A lysine on a loop, flanked by a threonine and serine on one side and a largely hydrophobic strand on the other, is the most distinctive residue of this site. The target is a DUF6950 family protein from Caulobacteraceae, possibly just one domain of it, and the binder is an antibody Fv.

Target sequence: MLDRFLEEATARRFRDGEWDCQLFPAEWVLRVTGLDPAAEWRGRYSTALGRERILKRGGGPLAVMTKGAESVGLQRTSEPKRGDIGLIRVGGRHYGAVCLGGLWAVATSKGLAAVKPDEVERAWGGAAWLSS

Starting Fv: VH: EVKLVESGGGLVKPGGSLKLSCAASGFEFSYFSMSWVRQSPEKRLEWVAEVKLFSNITYYPDTVTGRFTISRDNAKNILYLEMSSLRSEDTAMYYCTRLNIGIDESISADYWGQGTLVTVSA VL: DILLTQSPASLSASVGETVTITCRASENVGSDLAWYQQKQGKSPQLLVYNAYNLAEGVPSRFSGSGSDTQFSLKINTLQPEDFGTYYCQHSDEKPFTFGGGTKLEIK

Here is the predicted structure of the unmutated complex.
């Protein structure tokens, strides 16, 4: 399921509010669980500035992502596995990501990237586990 | 350690075909976009094909579109370049490259093979 | 296609000198520019990405700078191993084109 999702995601065009670095892990959770952790704010912005305003209003990217993950029953994990989602830090910035194992997938304006994070600030699992 | 080893180069007549291979090791092959870059006898570098990570989505410049086909076998960790309708201007050293997409959205070829020579001559 | 024009095409310098090589883009590429070094008989190697970030293992005497359409690679205190050919490449949009190269020769 994850391999198919990543293949389809490679073809997606980056667009704030429809397909971006914050919505990418939410789309994965939606695919697996049928529940949208980003339901409250999906489609409510169309620019990077608009995305940042939504994140700031929600208390920052960690608070927003935590609320979303909890709303669909995901559990915090300190040992993320392939298919888990997380908030990672690279170069002083935070990104929503999907765990691949040693690397993490991030949606960028130039396509999907597999990156080694400086830090995994928070990770959540249980998405595939809720459906199986 | 990351290794890229090209093979399949050789001498071919104009209009002919050739298939290059690149054996990859030391990294998770499917997690990277891969490309071919050629260097002419005049030492000019030209990107000639890319295949995206996780997929078989491909890109080509106009100079080779319709004649070259890049593909990848993620199970075997092999990158391919099928070349057809070869011309004298296709004579070059062909390099296999690994592409890295930085989080700042810059893309670079962070590893190169040693190359395989293709000569197109009557 | 975005054209990259490197200058000079070649230069001669002595060990210990400081040199600057330039790359000019025909369109704005932001900071999506990389520099490669190719030593005689070898494949190219990444030196700089994102205009100014040194690749792993690259000595600090190398530095990249610039943005948009004008970029430079500076090599402080040339060492014998620095002689070879330098190429810029952009990654703003496909095709990802290269500059024509700058050959750095020992005087």
């Amino acid at each position: 399921m994850l391999d198919r999702f990543l293949e389809e995601a490679t073809a997606r065009r980056f667009r704030d509010g429809e397909w971006d670095c914050q919505l990418f892990p939410a789309e994965w959770v939606l695919r697996v669980t049928g529940l949208d952790p980003a339901a409250e704010w999906r489609g409510r912005y169309s620019t990077a500035l608009g995305r940042e305003r939504i994140l700031k209003r929600g208390g920052g990217p960690l608070a927003v992502m935590t609320k979303g993950a909890e709303s669909v029953g995901l559990q915090r994990t300190s040992e993320p596995k392939r298919g888990d989602i997380g908030l990672i830090r690279v170069g002083g910035r935070h990104y929503g990501a999907v765990c691949l194992g040693g690397l993490w997938a991030v949606a960028t304006s130039k396509g999907l990237a597999a990156v080694k994070p400086d830090e995994v600030e928070r990770a959540w699992g249980g998405a595939a586990w809720l459906s199986s | 350690e990351v290794k890229l080893v090209e093979s399949g180069g050789g001498l071919v007549k104009p209009g002919g075909s050739l298939k290059l291979s690149c054996a990859a090791s030391g990294f998770e092959f499917s997690y990277f976009s891969m490309s071919w870059v050629r260097q002419s006898p005049e030492k000019r570098l030209e990107w000639v094909a890319e295949v995206k990570l996780f997929s078989n989505i491909t890109y080509y410049p106009d100079t080779v579109t319709g004649r070259f086909t890049i593909s990848r076998d993620n199970a075997k960790n092999i990158l391919y370049l099928e070349m057809s309708s070869l011309r004298s201007e296709d004579t070059a050293m062909y390099y296999c490259t690994r592409l890295n997409i930085g989080i700042d959205e810059s893309i670079s070829a962070d590893y190169w093979g040693q190359g395989t020579l293709v000569t197109v001559s009557a | 296609d975005i054209l990259l024009t490197q200058s000079p095409a070649s230069l001669s310098a002595s060990v210990g000198e400081t040199v600057t090589i330039t790359c000019r883009a025909s369109e704005n590429v932001g900071s999506d520019l990389a520099w490669y070094q190719q030593k005689q008989g070898k494949s190219p190697q990444l030196l700089v990405y994102n205009a100014y970030n040194l690749a792993e293992g690259v000595p600090s005497r190398f530095s990249g700078s610039g943005s948009d359409t004008q970029f430079s690679l500076k090599i402080n205190t040339l060492q014998p191993e620095d002689f070879g050919t330098y190429y810029c490449q952009h990654s703003d949009e496909k095709p990802f084109t290269f500059g024509g190269g700058t050959k750095l020769e020992i005087k």

Numbering runs sequentially along each chain and follows no antibody scheme. All structures and outcomes here are model predictions, and none has been checked at the bench.

That lysine, target Lys110, starts out in a salt bridge with light-chain Asp32, while heavy-chain Glu105 hydrogen-bonds to the same loop. CDR-H2 lies against a target helix around Thr10, and CDR-H1 reaches target Leu100 and Leu103. Each variant is built on the incumbent, the best design so far, and compared with it.

## Variant 1

Heavy-chain p.Leu53Ala + p.Ile57Val + p.Ile101Val performs about level with the starting design in silico. All three shorten a hydrophobic side chain. Position 53 loses target Leu112 and its backbone hydrogen bond to Thr10, and position 57 lets go of the target's Thr10 and Ala11. In CDR-H3, however, Val101 keeps target Ala113 and adds Lys110, so gains may offset losses. The starting design stays the incumbent.

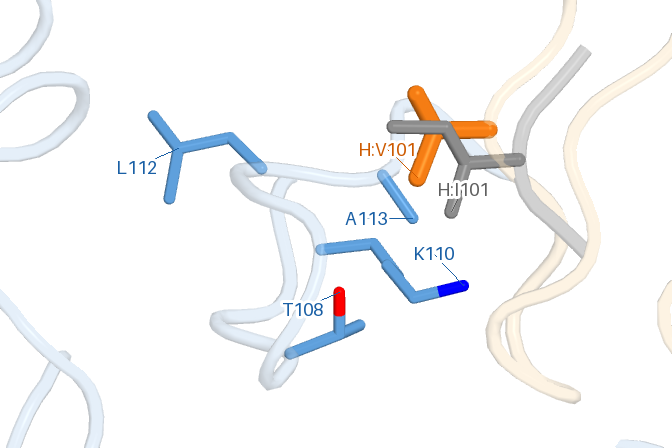
Heavy-chain p.Ile101Val near target Thr108, Lys110, Leu112 and Ala113, with the old side chain gray, the new one orange and target residues blue. Here and below, any dashes link polar atoms that lie close in one sampled model; the description keeps to bonds found in a majority of the models.

## Variant 2

Heavy-chain p.Phe32Tyr + p.Ser55Gly with light-chain p.Asp92Ala is expected to be a weaker binder and is dropped. Ser55 rests against target Thr10 in the incumbent, whereas Phe32 and Asp92 only graze the target's Leu103 and Lys110, respectively. The variant cannot be placed reliably, so losing the serine side chain is a suspect but no more.

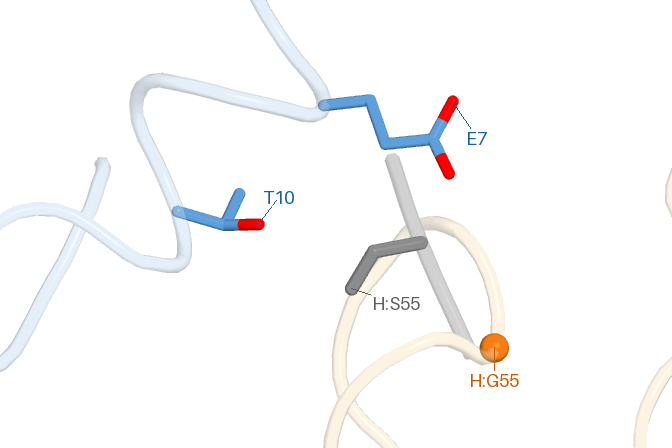
Heavy-chain p.Ser55Gly beside target Glu7 and Thr10.

## Variant 3

With heavy-chain p.Leu53Ala + p.Ile57Ala + p.Ile103Phe, the design underperforms heavily in silico and is discarded. No trustworthy complex emerges. Variant 1 tolerates Ala53, which points toward the deeper cut at 57 or the ring at 103. The latter replaces an isoleucine nestled against target Val90, Tyr95 and Val106, where a rigid aromatic may not fit.

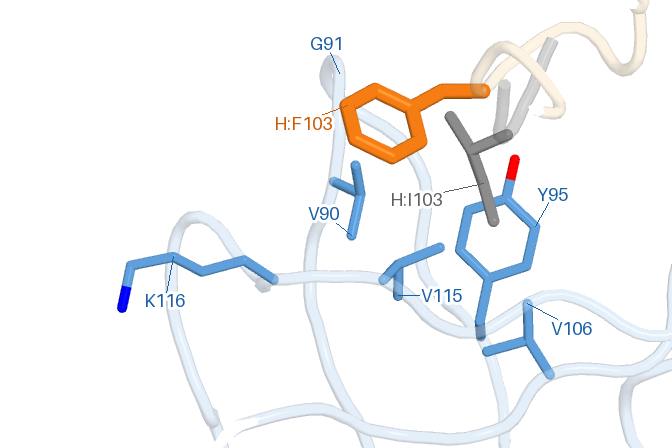
Heavy-chain p.Ile103Phe with target Val90, Tyr95 and Val106 among the surrounding residues.

## Variant 4

Heavy-chain p.Tyr31Leu + p.Phe54Ile with light-chain p.Asn53Ile outperforms by a wide margin in silico and becomes the incumbent. Leu31 gives up the tyrosine's hydrogen bonds to target Arg82 and the Leu100 backbone, along with its Ala114 contact, but keeps Leu100 and Leu103, natural partners for an aliphatic side chain. Position 54 stays on target Leu6 and trades Leu100 and Leu112 for the helix residues Glu7 and Thr10. Light-chain position 53 has no lasting contact before or after.

Elsewhere, heavy-chain Glu105 gains a salt bridge with target Arg93, and heavy-chain Ile103 leaves target Tyr95 and Val106. The interface seems to resettle, and no single substitution can claim the credit.

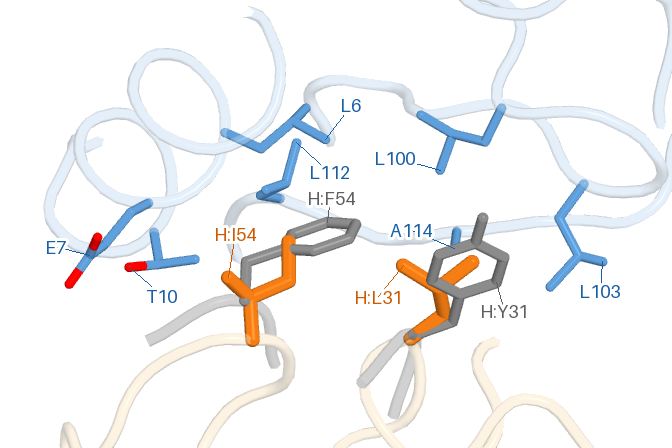
Heavy-chain p.Phe54Ile + p.Tyr31Leu with target Leu6, Glu7, Thr10, Leu100 and Leu103.

## Variant 5

Heavy-chain p.Ile54Phe + p.Asp104Gly + p.Ser106Thr is expected to be a stronger binder, and all three substitutions carry forward. The restored phenylalanine keeps the helix contacts and also reaches target Leu112. Position 104 makes no regular contact as either residue, and 106 only brushes target Lys110 either way. These two flank heavy-chain Glu105, so they could act through the shape of CDR-H3, although this variant cannot separate them from the ring.

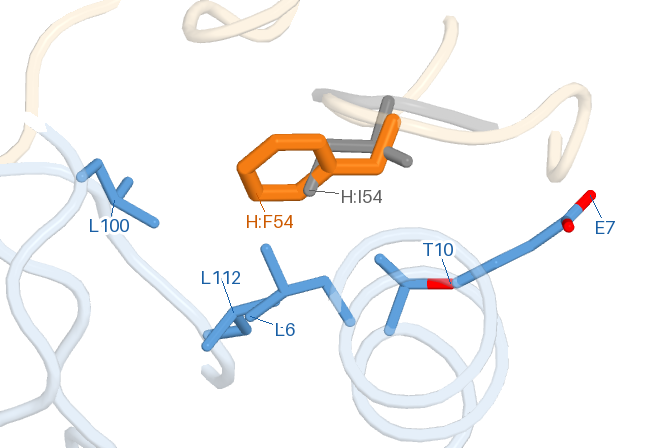
Heavy-chain p.Ile54Phe against target Leu6, Glu7, Thr10 and Leu112.

## Variant 6

A much weaker binder is expected from heavy-chain p.Leu31Val + p.Asn100Thr + p.Ile107Val, so the incumbent holds. Val31 meets target Ala114 in place of Leu100 and Leu103, presumably lacking the reach of leucine. Position 100 remains off the interface, and Val107 still lies against target Lys110. Heavy-chain Glu105 also loses its bonds to target Arg93 and Tyr95, which new hydrophobic contacts elsewhere apparently cannot replace.

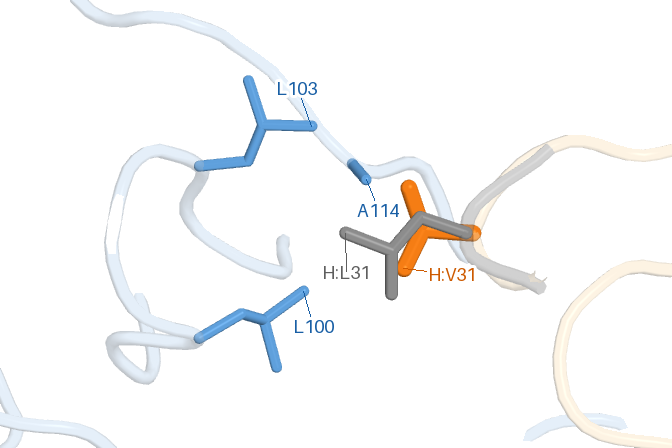
Heavy-chain p.Leu31Val near target Leu100, Leu103 and Ala114.

## Variant 7

On its own, heavy-chain p.Phe54Ile outperforms the incumbent in silico and takes its place. Isoleucine retains target Leu6, Glu7 and Thr10 and gives up only Leu112. The shorter contact list does not explain the gain, but a compact, branched side chain may sit more comfortably on the helix. By inference, variant 5 owes its advance to Gly104, Thr106 or both.

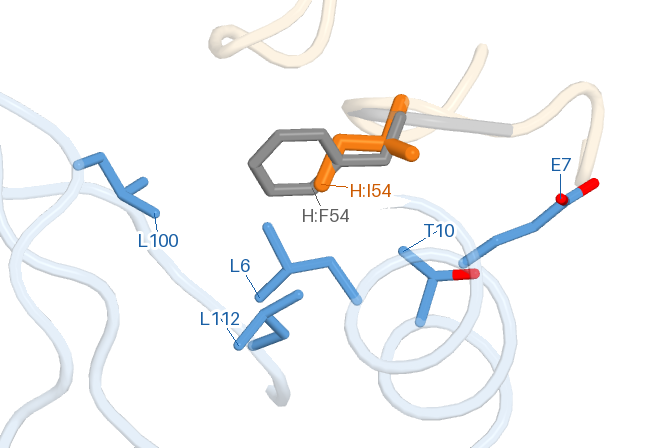
Heavy-chain p.Phe54Ile with target Leu6, Glu7, Thr10 and Leu112.

## Variant 8

Light-chain p.Ser91Gly underperforms sharply in silico and is not kept. Serine and glycine alike only skim target Lys110, so direct contact explains little. The changes appear in CDR-H3: heavy-chain Ile103 shifts from target Gly91 to Val90, Tyr95 and Val106, Ile101 leaves target Ala113, and Glu105 loses its salt bridge to target Arg93. The serine may help position that neighboring loop.

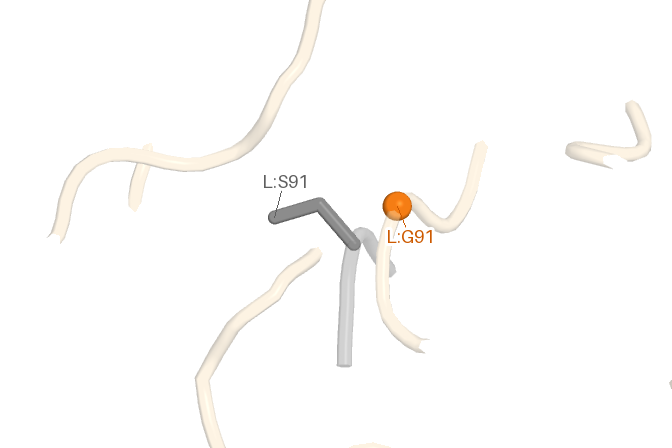
Light-chain p.Ser91Gly, with no target residue near enough to be drawn.

## Variant 9

Heavy-chain p.Lys52Pro + p.Ile57Leu + p.Ile107Gln is expected to bind far more weakly and is set aside. In the incumbent, Lys52 has only glancing contact with the target, Ile57 covers target Thr10 and Ala11, and Ile107 leans on target Lys110. The variant's placement is too uncertain to interpret. Proline could distort CDR-H2, and glutamine is a poorer partner for a lysine's hydrocarbon stem, but neither is tested alone.

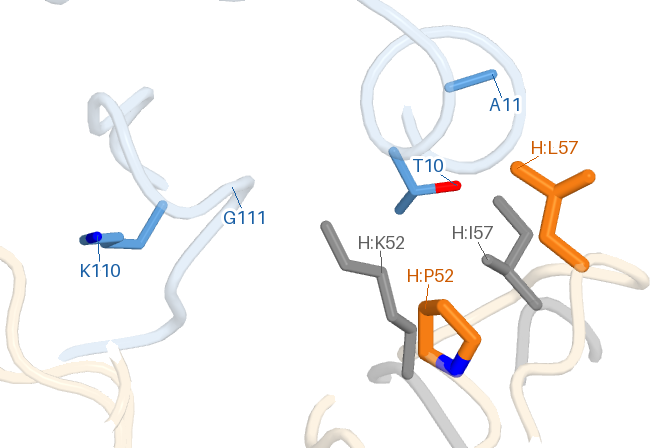
Heavy-chain p.Ile57Leu + p.Lys52Pro near target Thr10, Ala11 and Lys110.

## Variant 10

Heavy-chain p.Leu31Ile + p.Leu53Trp + p.Glu105Tyr underperforms by a long way in silico, leaving the incumbent unchanged. There is no dependable model of the complex. Glu105 normally pairs with target Arg93 and hydrogen-bonds to Tyr95, Ser109 and the loop backbone, a network that bulky, uncharged tyrosine is unlikely to reproduce. Tryptophan may also crowd target Ala113, and Ile31 changes the shape offered to the target's leucines.

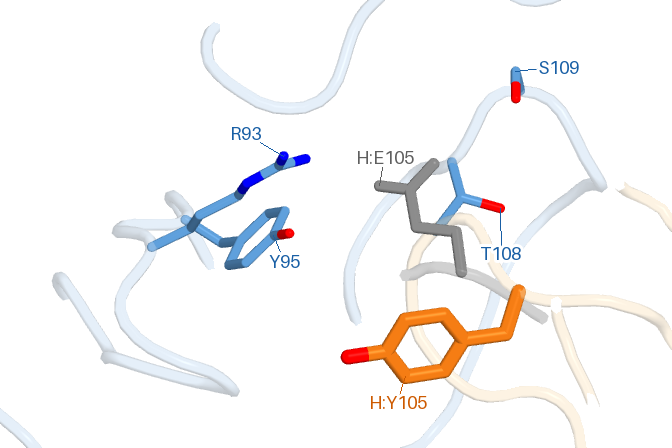
Heavy-chain p.Glu105Tyr with target Arg93, Tyr95, Thr108 and Ser109.

## Variant 11

For heavy-chain p.Ser55Asp + p.Ile107Val with light-chain p.Asp32Glu, the expectation is a much weaker binder, and none is retained. Ser55 hydrogen-bonds to target Thr10 in the incumbent, but Asp55 hardly reaches it and brings a negative charge near target Glu7. Val107 keeps its contact with target Lys110, and Glu32 keeps the salt bridge. Position 55 shows the clearest damage, though the blame may be shared.

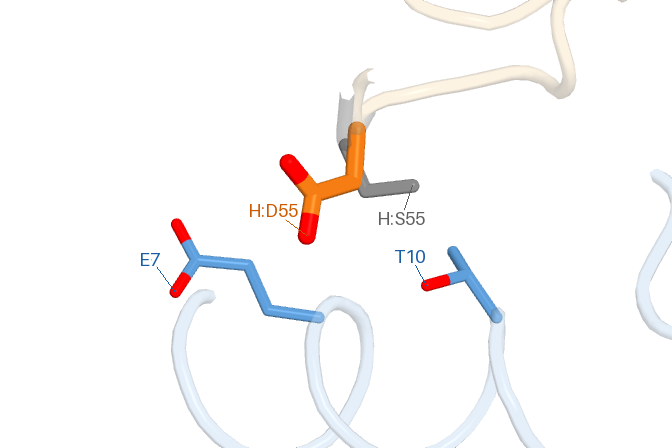
Heavy-chain p.Ser55Asp next to target Glu7 and Thr10.

## Variant 12

The lone substitution heavy-chain p.Ser55Leu underperforms severely in silico and is rejected. Leucine cannot make the serine's side-chain hydrogen bond to target Thr10, and the Fv no longer docks convincingly. Together with the glycine and aspartate variants, this suggests that the position needs a small side chain with a hydroxyl.

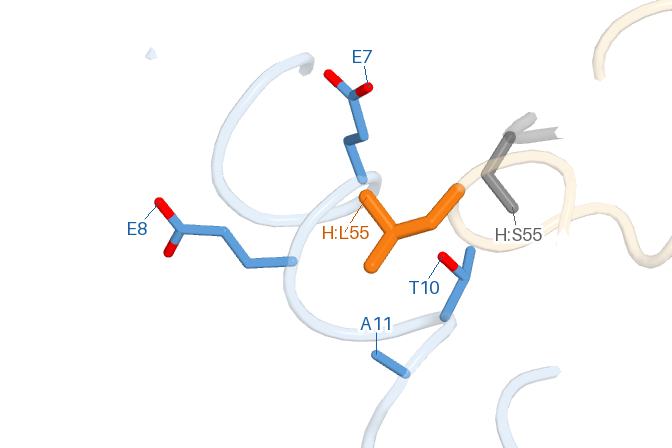
Heavy-chain p.Ser55Leu, laid onto the earlier design's pose, near target Glu7, Glu8, Thr10 and Ala11.

## Variant 13

Light-chain p.Asp32Glu alone is expected to be a weaker binder, so aspartate stays. The salt bridge to target Lys110 survives, and heavy-chain Ile101 even picks up target Thr108 and Lys110, so the contacts do not account for the loss. The extra methylene may make the ion pair less well aligned or costlier to hold still. The drop is smaller than in variant 11, implying that the heavy-chain substitutions there add harm.

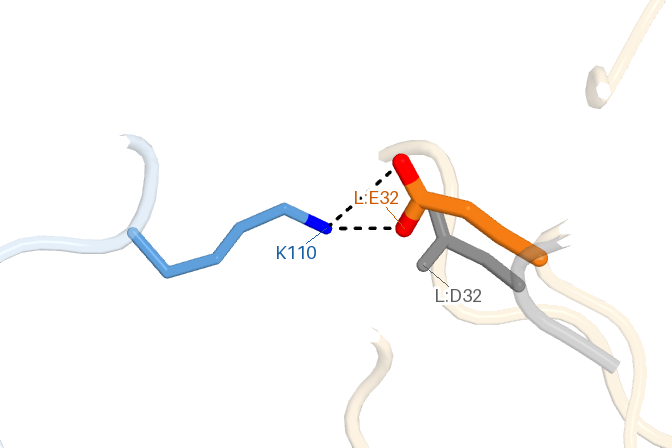
Light-chain p.Asp32Glu facing target Lys110.

## Variant 14

Heavy-chain p.Ile54Val + p.Ser55Glu + p.Ile101Leu underperforms markedly in silico and goes no further. The incumbent's residues hold the target helix at 54 and 55 and target Ala113 at 101, while the variant finds no credible binding mode. Glu55 fits the pattern of poorly tolerated serine replacements, which leaves the two conservative substitutions hard to judge.

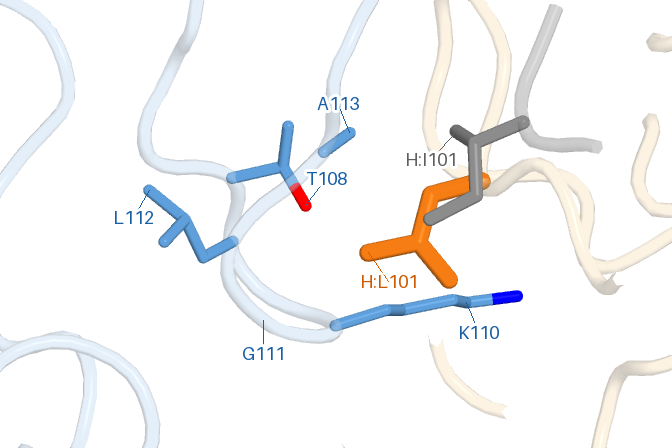
Heavy-chain p.Ile101Leu near target Thr108, Lys110, Leu112 and Ala113.

## Variant 15

Far weaker binding is predicted for heavy-chain p.Leu31Asp + p.Lys52Arg + p.Glu105Asp, and the incumbent stands. Its position on the target is unresolved. Asp31 would put a charge against target Leu100, Leu103 and Ala114, a likely desolvation cost. Asp105 shortens the reach to target Arg93 and Tyr95, and Arg52 enlarges a previously marginal contact residue.

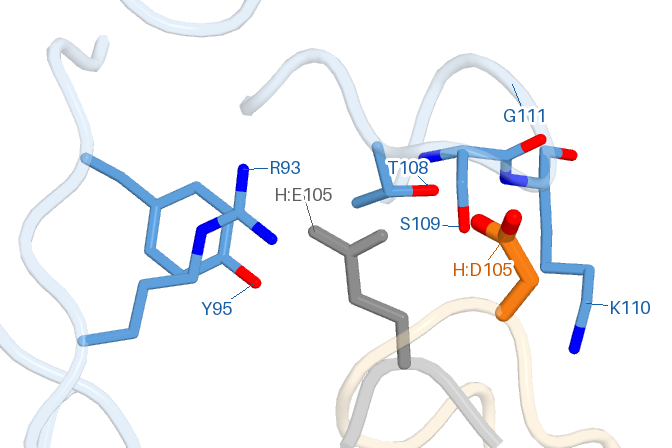
Heavy-chain p.Glu105Asp, laid onto the earlier design's pose, with target Arg93, Tyr95, Ser109 and Lys110.

## Variant 16

Heavy-chain p.Phe32Arg + p.Ile54Leu + p.Ile57Phe underperforms greatly in silico and is not adopted. Arg32 abandons target Leu103, Leu54 retains only target Leu6, and Phe57 comes away from the target's Thr10 and Ala11. Heavy-chain Ser55 also stops resting on that threonine. Much of the grip on the helix is gone, suggesting that side-chain shape matters here as well as hydrophobicity.

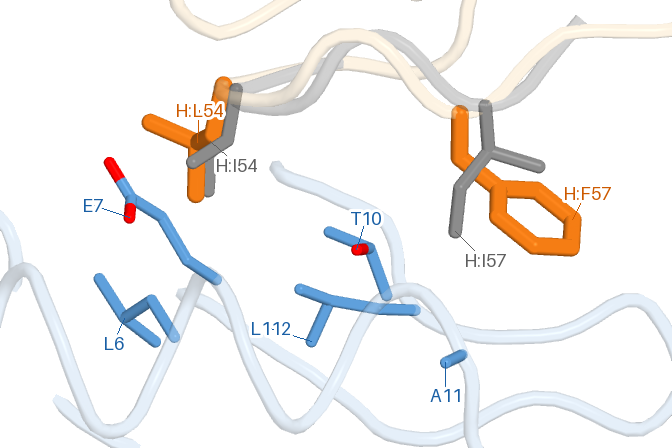
Heavy-chain p.Ile54Leu + p.Ile57Phe along target Leu6, Glu7, Thr10 and Ala11.

## Variant 17

Heavy-chain p.Ile103Leu + p.Glu105Asp with light-chain p.Ser91Arg is expected to be a far weaker binder and does not displace the incumbent. The contacts say little about why. Leu103 still meets target Gly91, and Asp105 preserves the salt bridge and hydrogen bonds, though it no longer nestles against target Tyr95. Arg91 only grazes target Lys110, but may repel it or, like glycine, fail to support CDR-H3.

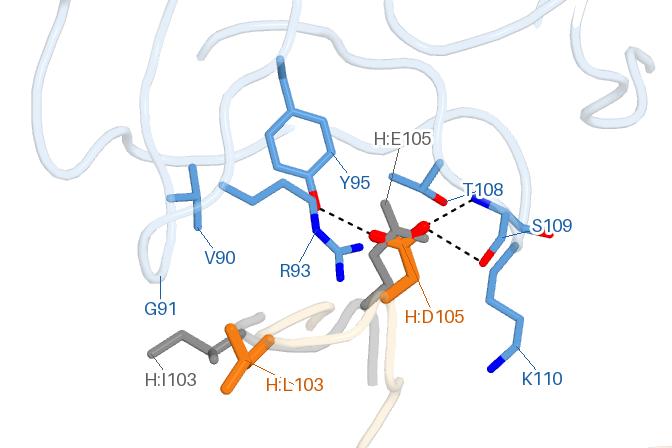
Heavy-chain p.Glu105Asp + p.Ile103Leu with target Gly91, Arg93, Tyr95, Ser109 and Lys110.

## What the target wants

The best design overall is variant 7, which far outperforms the start in silico and has a confidently modelled interface. It carries heavy-chain p.Tyr31Leu + p.Phe54Ile + p.Asp104Gly + p.Ser106Thr and light-chain p.Asn53Ile.

Final Fv: VH: EVKLVESGGGLVKPGGSLKLSCAASGFEFSLFSMSWVRQSPEKRLEWVAEVKLISNITYYPDTVTGRFTISRDNAKNILYLEMSSLRSEDTAMYYCTRLNIGIGETISADYWGQGTLVTVSA VL: DILLTQSPASLSASVGETVTITCRASENVGSDLAWYQQKQGKSPQLLVYNAYILAEGVPSRFSGSGSDTQFSLKINTLQPEDFGTYYCQHSDEKPFTFGGGTKLEIK

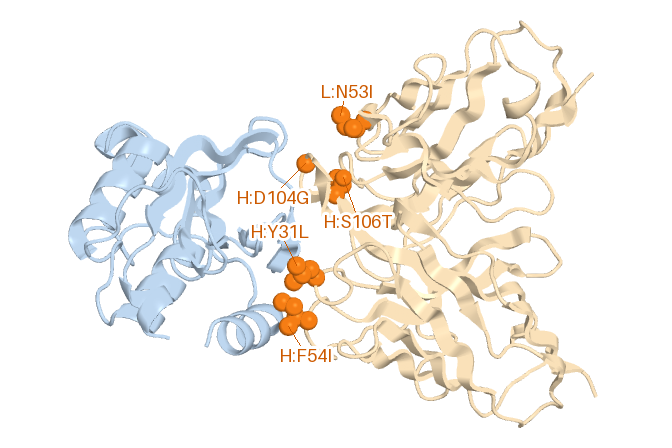
The whole final complex, with the target pale blue, the binder pale orange and side chains that differ from the start as orange spheres.

Around target Lys110, the predictions favor two acids: light-chain Asp32 for the lysine itself, and heavy-chain Glu105 for target Arg93, Tyr95 and Ser109. Heavy-chain Ile107 lies along the lysine, while Gly104 and Thr106, as a pair, and light-chain Ser91 seem to help indirectly.

On the target helix, they favor heavy-chain Ile54 and Ile57 with the small hydroxyl of Ser55 bonded to target Thr10. The target's Leu100, Leu103, Ala113 and Ala114 suit hydrophobic partners, supplied by heavy-chain Leu31, Phe32, Leu53 and Ile101.

The best-supported things to avoid, each tested alone, are leucine at heavy-chain 55, phenylalanine in place of heavy-chain Ile54, glycine at light-chain 91 and glutamate at light-chain 32. Combined variants also argue, less firmly, against charges on the leucine patch, acids at heavy-chain 55 and replacing heavy-chain Glu105.